Side-chain replacements in a minibinder against a CSN12-like protein

The site on this CSN12-like protein from Protostomia posed a mixed chemical problem: a binder had to cover nonpolar side chains on several helices while accommodating charged residues and exposed backbone groups. The starting minibinder had 63 residues and met this surface with two helices joined by a loop.

Target sequence: MFDGDLKMADICLTFAFERCLASSKANKRLILIYLIPVRMLLGILPHNTLLQKYKLEEFEGISNAVKTGNLRKLNEELERNEAFFISCGIYLILEKLKMITYRNLFKQIAGILKTHLLPVPAFTEALKMMGVEDIDTEETECILANLIYEGKIKGYLAHQQQKLVVSKIQPFPSL

Starting binder sequence: DDDDDDEREAEALIRSLERAFRAIERIQASGDDDDDDDELRRLLRRNLPVLRDVLIEAYREQQ

Modelled complex:
């Protein structure tokens, strides 16, 4: 939906970062505060060495949570660093990482179940374990439908059977 | 002569940053419109231009 804006921001921020003087670590850090969230939404996670170099450890927990599909940790890290992210103007863009984190969680569930006919209740239980309380299968299907619409899952919902039917070829396409 | 090239590069960087920040604003504007998000959007709209201006000023000081 906003992939064009993400790619534009990536190009522009990358240009600024590469043209910023190497001796200007403070300026490079300011650019990275915006480049890192944009790249994470494009599926490119920062290396911890980059974060340590520019004193951006606030992103370490975020990056790891997204990579591992750990929604509980993502919410915890967003809350723990909320004041920083709001002051930088990036809190809302970071919240959009929740959809990628759902996709990564569900990819792990699919890998455990090893079937192309994935029961929606398994995803609902995984979400409950990750701290998404009061969620039911209908809300889980809404999340799955959004991931299918965005191209993050190749498949369809068999609503009456409560199954997610995924493609045998790259059911979770690369981001 | 070298100063003119540095000023031209700084202006290109400023334009690039402005495009990037406008794209980020559009990304953050998409989604649910509840009351909590409205307050956050106001704060982010205020903070983003300030940080953009800090970066622009820093580039100008390096010229």
């Amino acid at each position: 939906m906003f992939d064009g804006d993400l790619k534009m921001a990536d190009i522009c921020l990358t240009f600024a970062f590469e043209r910023c003087l190497a001796s200007s670590k403070a300026n490079k850090r300011l650019i990275l505060i915006y480049l890192i969230p944009v790249r994470m939404l494009l599926g490119i996670l920062p290396h911890n060495t980059l974060l340590q170099k520019y004193k951006l450890e606030e992103f370490e927990g975020i990056s790891n949570a997204v990579k591992t599909g750990n929604l509980r940790k993502l919410n915890e890290e967003l809350e723990r660093n909320e004041a920083f992210f709001i002051s930088c103007g990036i809190y809302l863009i970071l919240e959009k990482l929740k959809m990628i984190t759902y996709r990564n969680l569900f990819k792990q569930i699919a890998g455990i179940l090893k079937t192309h006919l994935l029961p929606v209740p398994a995803f609902t239980e995984a979400l409950k374990m990750m701290g998404v309380e009061d969620i039911d299968t209908e809300e889980t299907e809404c999340i799955l439908a959004n991931l299918i619409y965005e191209g993050k899952i190749k498949g369809y919902l068999a609503h009456q059977q409560q199954k997610l039917v995924v493609s045998k070829i790259q059911p979770f396409p690369s981001l | 002569d070298d100063d003119d090239d540095d000023e031209r590069e700084a202006e290109a960087l400023i334009r690039s940053l402005e495009r990037a920040f406008r794209a980020i604003e559009r990304i953050q504007a998409s989604g649910d419109d509840d009351d909590d998000d409205d307050e956050l959007r106001r704060l982010l709209r205020r903070n983003l231009p300030v940080l953009r201006d800090v970066l622009i000023e820093a580039y100008r000081e390096q010229q």

All structures, and all judgments of whether binding rose, fell or held, were computed rather than measured. Each design was made from, and compared with, the best one so far, called the template. Replacements were always in the binder.

Design 1. The Asp37 to Leu variant was predicted to lose a great deal of affinity. The aspartate, on helix 2, had only grazed target Leu92, too little contact to explain the loss. The variant could not be placed reliably on the target and was dropped.

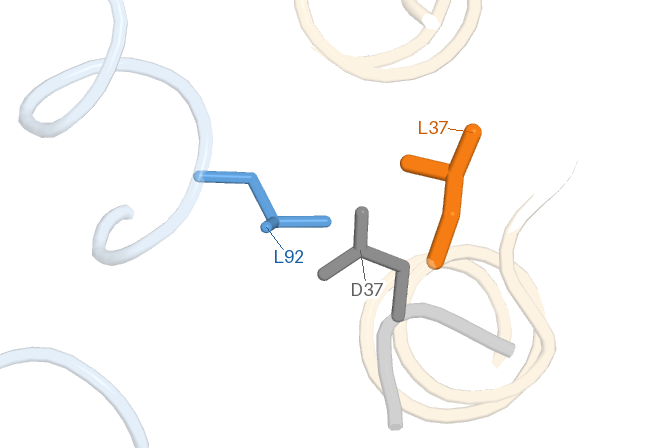
Asp37 to Leu laid onto the template's pose near target Leu92, with the old side chain gray, the new one orange and target residues blue. Only one of the repeated predictions is pictured each time, with dashes for its possible hydrogen bonds; the text follows the consensus of the predictions, so the two can differ.

Design 2. Gln28 to Met sharply weakened predicted affinity. From helix 1, the glutamine had hydrogen-bonded to the backbone of target Gly89 and Ile93 and rested against target Leu92 and Ile93. Methionine lacks the amide for such bonds, which may be why no dependable binding arrangement emerged. Glutamine stayed.

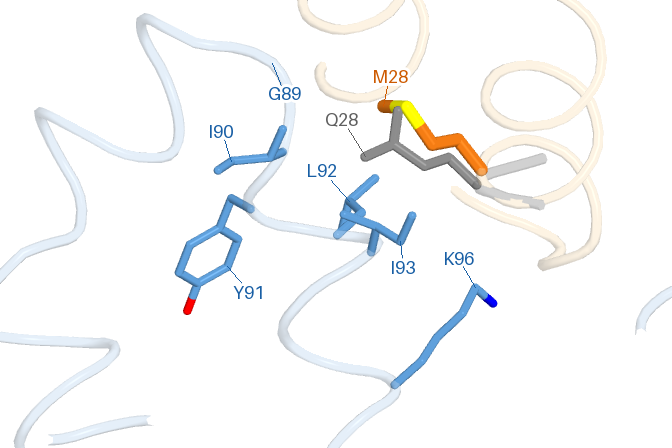
Gln28 to Met with target Gly89, Leu92 and Ile93.

Design 3. Leu13 to Ile seemed to help modelled binding. This helix 1 position kept its contact with target Ala16 and added target Arg19, while binder Tyr59 gained target Leu21. Branching nearer the backbone may have fitted this surface better. The design became the template.

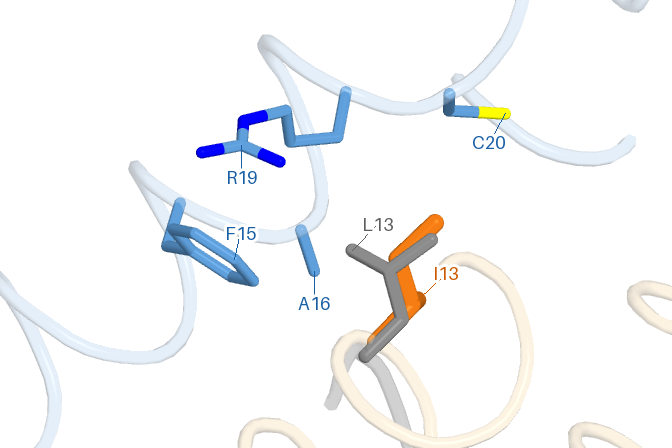
Leu13 to Ile with target Ala16 and Arg19.

Design 4. With Ser16 to Met, Ile27 to Met and Ala58 to Ser, the binder was predicted to be about as effective as the template. Position 16 lost its hydrogen bond to the target Cys12 backbone, position 58 gained one to target Asn27, and position 27 still lay against target Leu6 and Ile93. Gains and losses may have cancelled, and none of the replacements was kept.

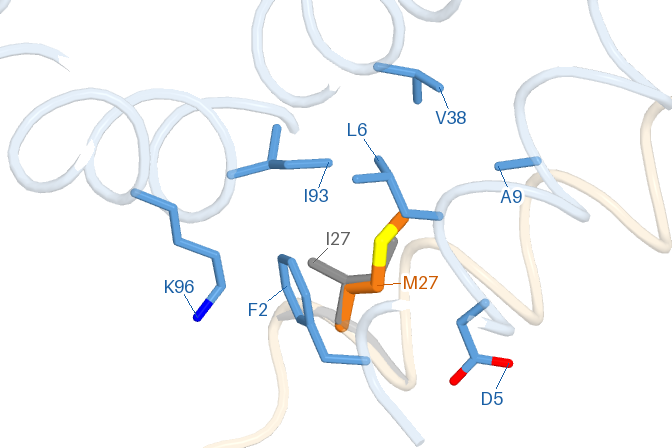
Ile27 to Met among target Phe2, Leu6, Ile93 and Lys96.

Design 5. Following Glu9 to Ala, the target was expected to be bound less well than by the template. The helix 1 glutamate had formed a salt bridge with target Arg19, whereas the short, uncharged alanine found no lasting contact. Losing the charge pair was the likely cost, and glutamate stayed.

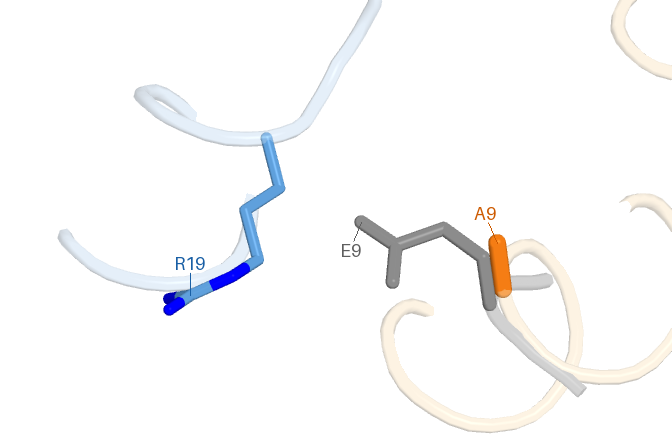
Glu9 to Ala with target Arg19.

Design 6. The Leu40 to Ser replacement seemed to do little to computed binding. Serine gave up the contact with target Ile86 but retained target Leu92, suggesting that bulk at this helix 2 position was dispensable. The template was unchanged.

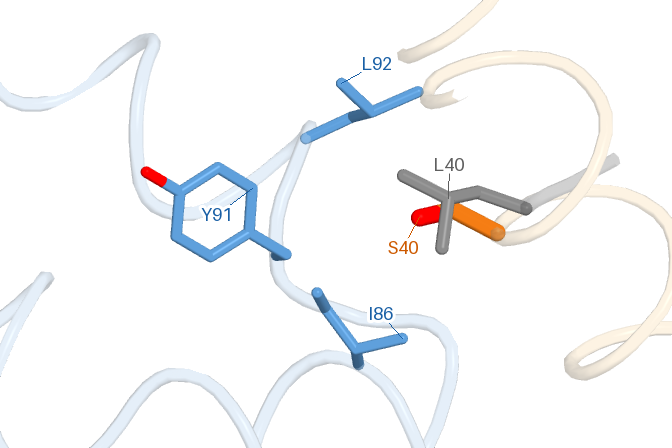
Leu40 to Ser with target Ile86, Tyr91 and Leu92.

Design 7. The Leu55 to Val variant gained predicted affinity. Valine only brushed target Asn27, where leucine had packed, but elsewhere on helix 2 binder Asn47, Leu51 and Val54 gained contacts with target Cys88, Tyr34 and Asn27, respectively. The shorter side chain may have let the helix settle closer. This became the template.

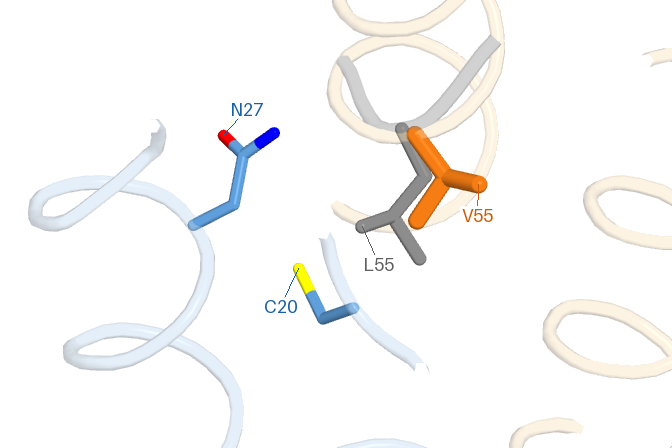
Leu55 to Val with target Cys20 and Asn27.

Design 8. Ala12 to Leu, Ala23 to Leu and Asp32 to Asn together weakened predicted affinity. Position 12 stayed on target Phe15, position 23 added target Met8, and loop position 32 remained unengaged. Binder Ser16, Arg26 and Ile27 lost packing against target Cys12, Asp5 and Phe2, respectively. Helix 1 may have shifted, but no single replacement could be blamed, and the set was dropped.

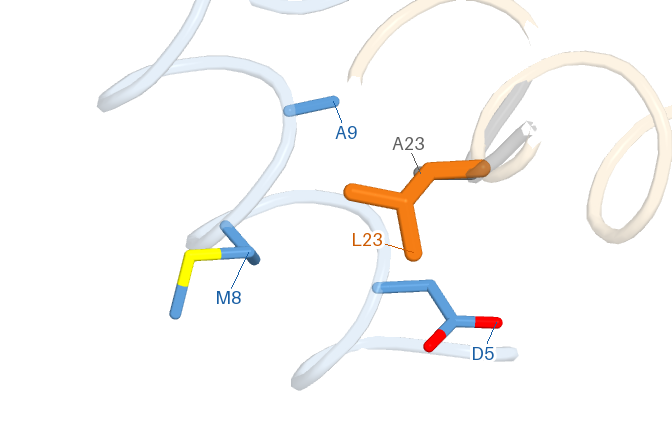
Ala23 to Leu with target Asp5, Met8 and Ala9.

Design 9. Ala12 to Leu, Ser30 to Ile and Val54 to Gly together seemed not to matter for modelled binding. Position 12 again held target Phe15, position 30 settled onto target Phe2, and position 54 lost its packing against target Asn27 and Leu30. Binder Leu51 moved from target Tyr34 to Ile31. These exchanges apparently balanced, and the template stood.

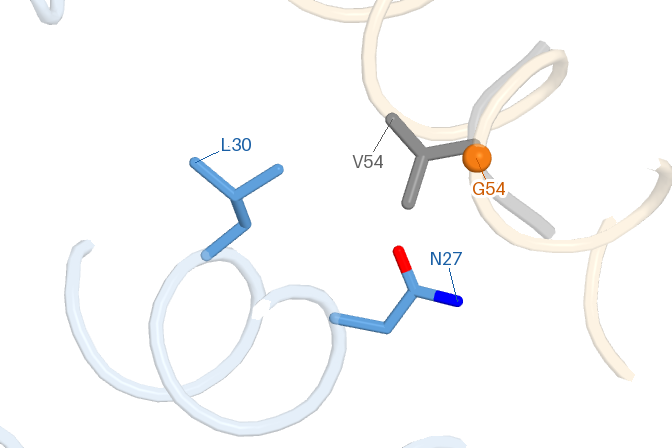
Val54 to Gly with target Asn27 and Leu30.

Design 10. With Asp32 to Asn, Arg52 to Gln and Val54 to Gly, the design was predicted to be a stronger binder. Positions 32 and 52 had no persistent target contact before or after, and the glycine kept the backbone hydrogen bond to target Asn27. The contact changes closely resembled those of design 9 and did not explain the gain. All three replacements entered the template.

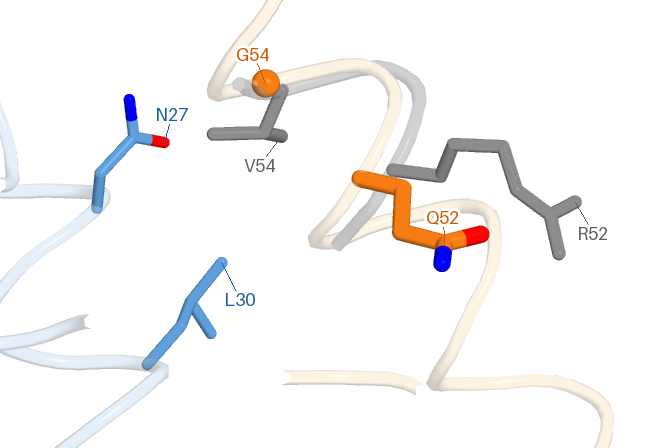
Val54 to Gly and Arg52 to Gln, with target Asn27 and Leu30.

Design 11. Following Leu17 to Met, Ile24 to Leu and Ser30 to Trp, binding was expected to be far poorer. The methionine added target Leu13 and Ile31 and the tryptophan added target Phe2, but position 24 traded target Val38 for Ile93. Binder Gln28 also lost its hydrogen bond to the target Ile93 backbone. These disturbances may have outweighed the new packing, and the set was discarded.

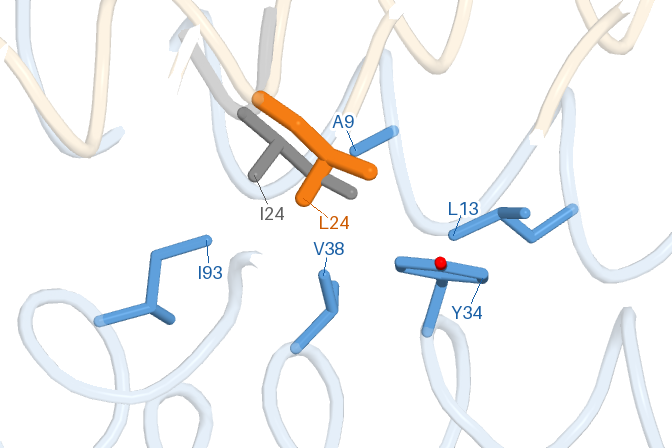
Ile24 to Leu with target Tyr34, Val38 and Ile93.

Design 12. The combination of Ser16 to Ala, Ala23 to Leu and Ser30 to Asp seemed to leave computed binding about level. The hydrogen bond to target Cys12 disappeared, as did the packing of binder Arg26 against target Asp5. New contacts from position 23 to target Met8 and from position 30 to target Phe2 perhaps compensated. Nothing was carried forward.

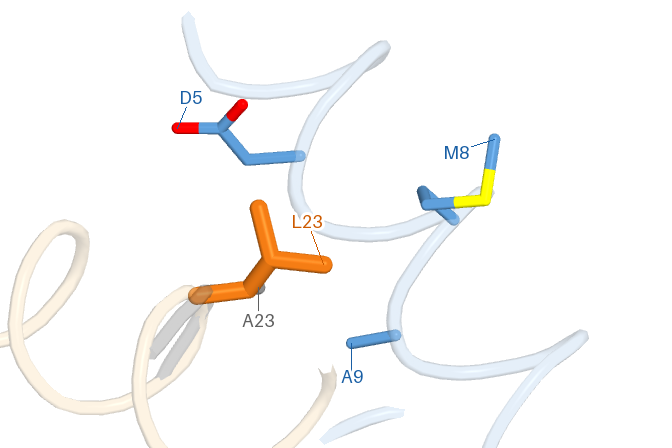
Ala23 to Leu beside target Asp5, Met8 and Ala9.

Design 13. The Ser16 to Ala variant kept its predicted affinity. Alanine lost the hydrogen bond to the target Cys12 backbone but still sat against target Cys12 and Phe15. A hydroxyl must shed water to make such a bond, so its net benefit may have been small. The template kept serine.

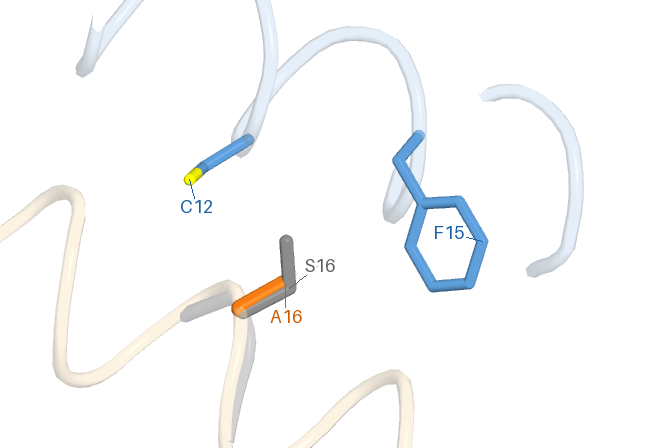
Ser16 to Ala with target Cys12 and Phe15.

Design 14. Ser30 to Ile, Asp37 to Leu and Leu43 to Met together improved predicted affinity. The isoleucine added contact with target Phe2, the leucine offered a nonpolar partner to target Leu92, and position 43 moved from target Ile86 to Ser87. Binder Gln28 gained a hydrogen bond to the target Leu92 backbone. Better nonpolar coverage around the loop may have helped, though credit could not be divided. Asp37 to Leu had fared very poorly in design 1, so its effect apparently depended on the surrounding sequence. This became the template.

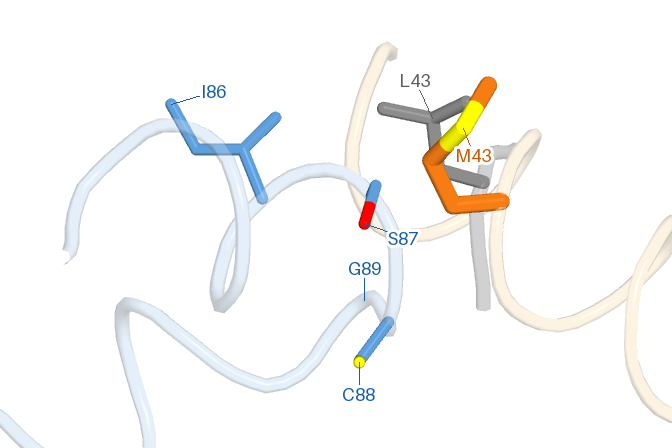
Leu43 to Met with target Ile86 and Ser87.

Design 15. Ile24 to Leu, Asn47 to Glu and Gly54 to Arg together seemed to hurt modelled binding. The arginine reached target Leu30, but position 47 lost its hydrogen bonds to target Tyr34 and the backbone of target Ser87 and Cys88, perhaps because a carboxylate cannot donate them. As in design 11, binder Leu24 missed target Val38 and binder Gln28 lost its bond to target Ile93. That repetition cast suspicion on the leucine without isolating it. The set was dropped.

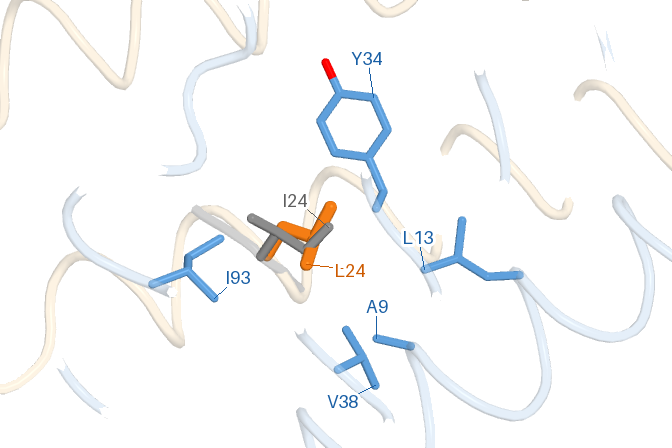
Ile24 to Leu among target Leu13, Tyr34, Val38 and Ile93.

Design 16. As a variant of the template, Asn32 to Ser was predicted to be a similarly effective binder. The loop asparagine had come to rest on target Leu92, which serine hardly reached, so that contact probably contributed little. Asparagine stayed.

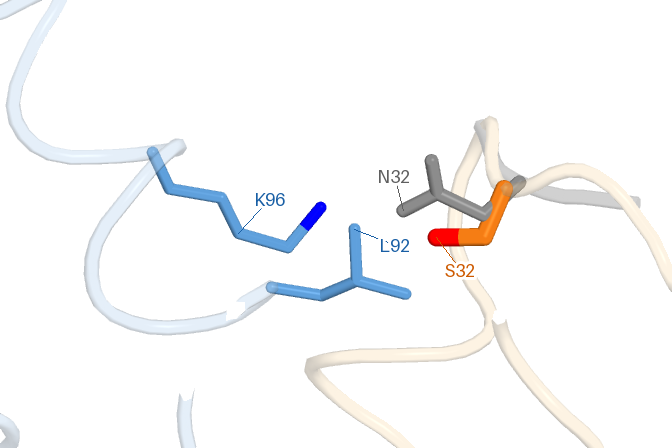
Asn32 to Ser with target Leu92 and Lys96.

Design 17. Following Ser16 to Ala, the target was expected to be bound about as well as by the template. As in design 13, packing against target Cys12 and Phe15 survived without the hydrogen bond, again suggesting a dispensable hydroxyl. The template was unchanged.

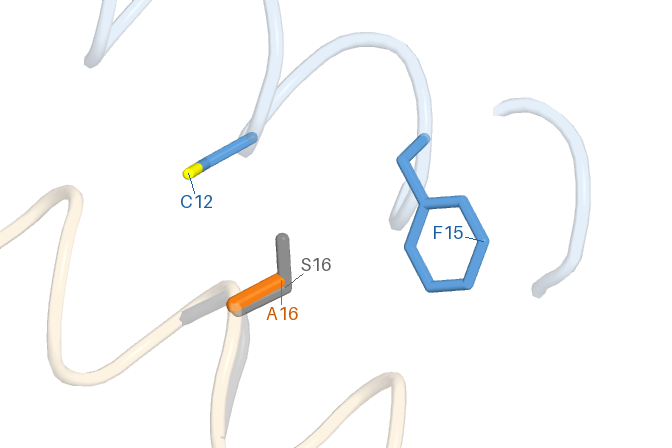
Ser16 to Ala beside target Cys12 and Phe15.

Design 18. The Ala23 to Asn replacement seemed to make little difference to computed binding. The longer side chain kept target Asp5 and added target Met8 and Ala9, but the cost of partly burying an amide may have offset this. It was not adopted.

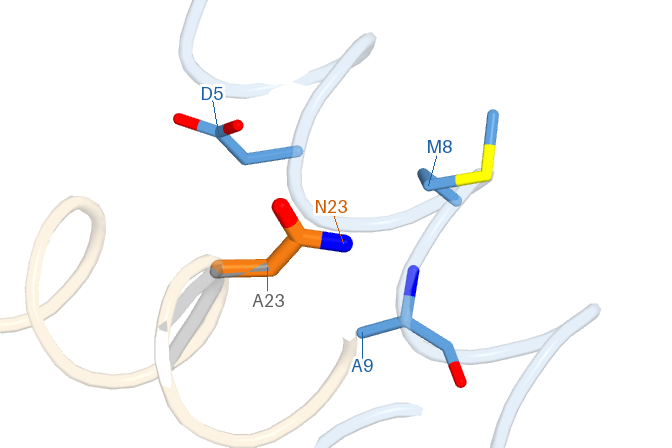
Ala23 to Asn with target Asp5, Met8 and Ala9.

Design 14 was the best overall, with a confidently modelled interface and far better predicted binding than the start. It carried Leu13 to Ile, Ser30 to Ile, Asp32 to Asn, Asp37 to Leu, Leu43 to Met, Arg52 to Gln, Val54 to Gly and Leu55 to Val.

Final binder sequence: DDDDDDEREAEAIIRSLERAFRAIERIQAIGNDDDDLDELRRMLRRNLPVLQDGVIEAYREQQ

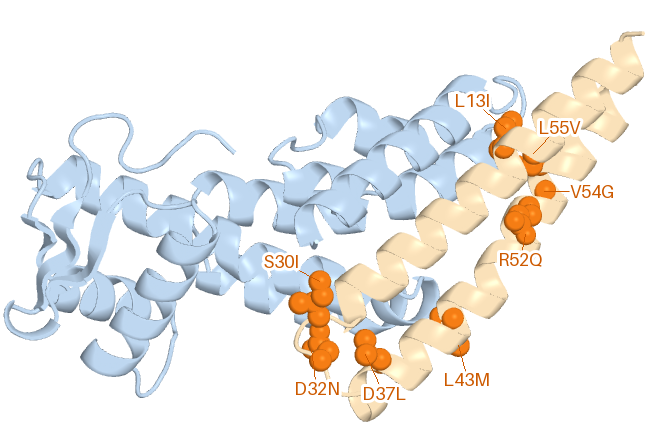
The final complex, with the target pale blue, the binder pale orange and side chains that differ from the start as orange spheres.

On binder helix 1, the predictions favored an acid at position 9 facing target Arg19, isoleucine at 13 against target Ala16, and glutamine at 28 bonding to the target backbone around Gly89 to Ile93. Nonpolar packing ran through position 27 and through position 24, where isoleucine appeared to suit target Tyr34 and Val38. On helix 2 they favored valine over leucine at 55 and, less certainly, asparagine at 47. Nonpolar side chains at 30, 37 and 43 were favored only as a set, as were the replacements at 32, 52 and 54. Positions 16, 23, 32 and 40 tolerated single replacements.

The predictions disfavored removing the acid at 9 or the amide at 28, introducing leucine alone at 37 in the starting binder, and both combinations containing leucine at 24. Extra contacts from larger side chains were no guarantee of better predicted binding, especially where existing packing or hydrogen bonds were lost.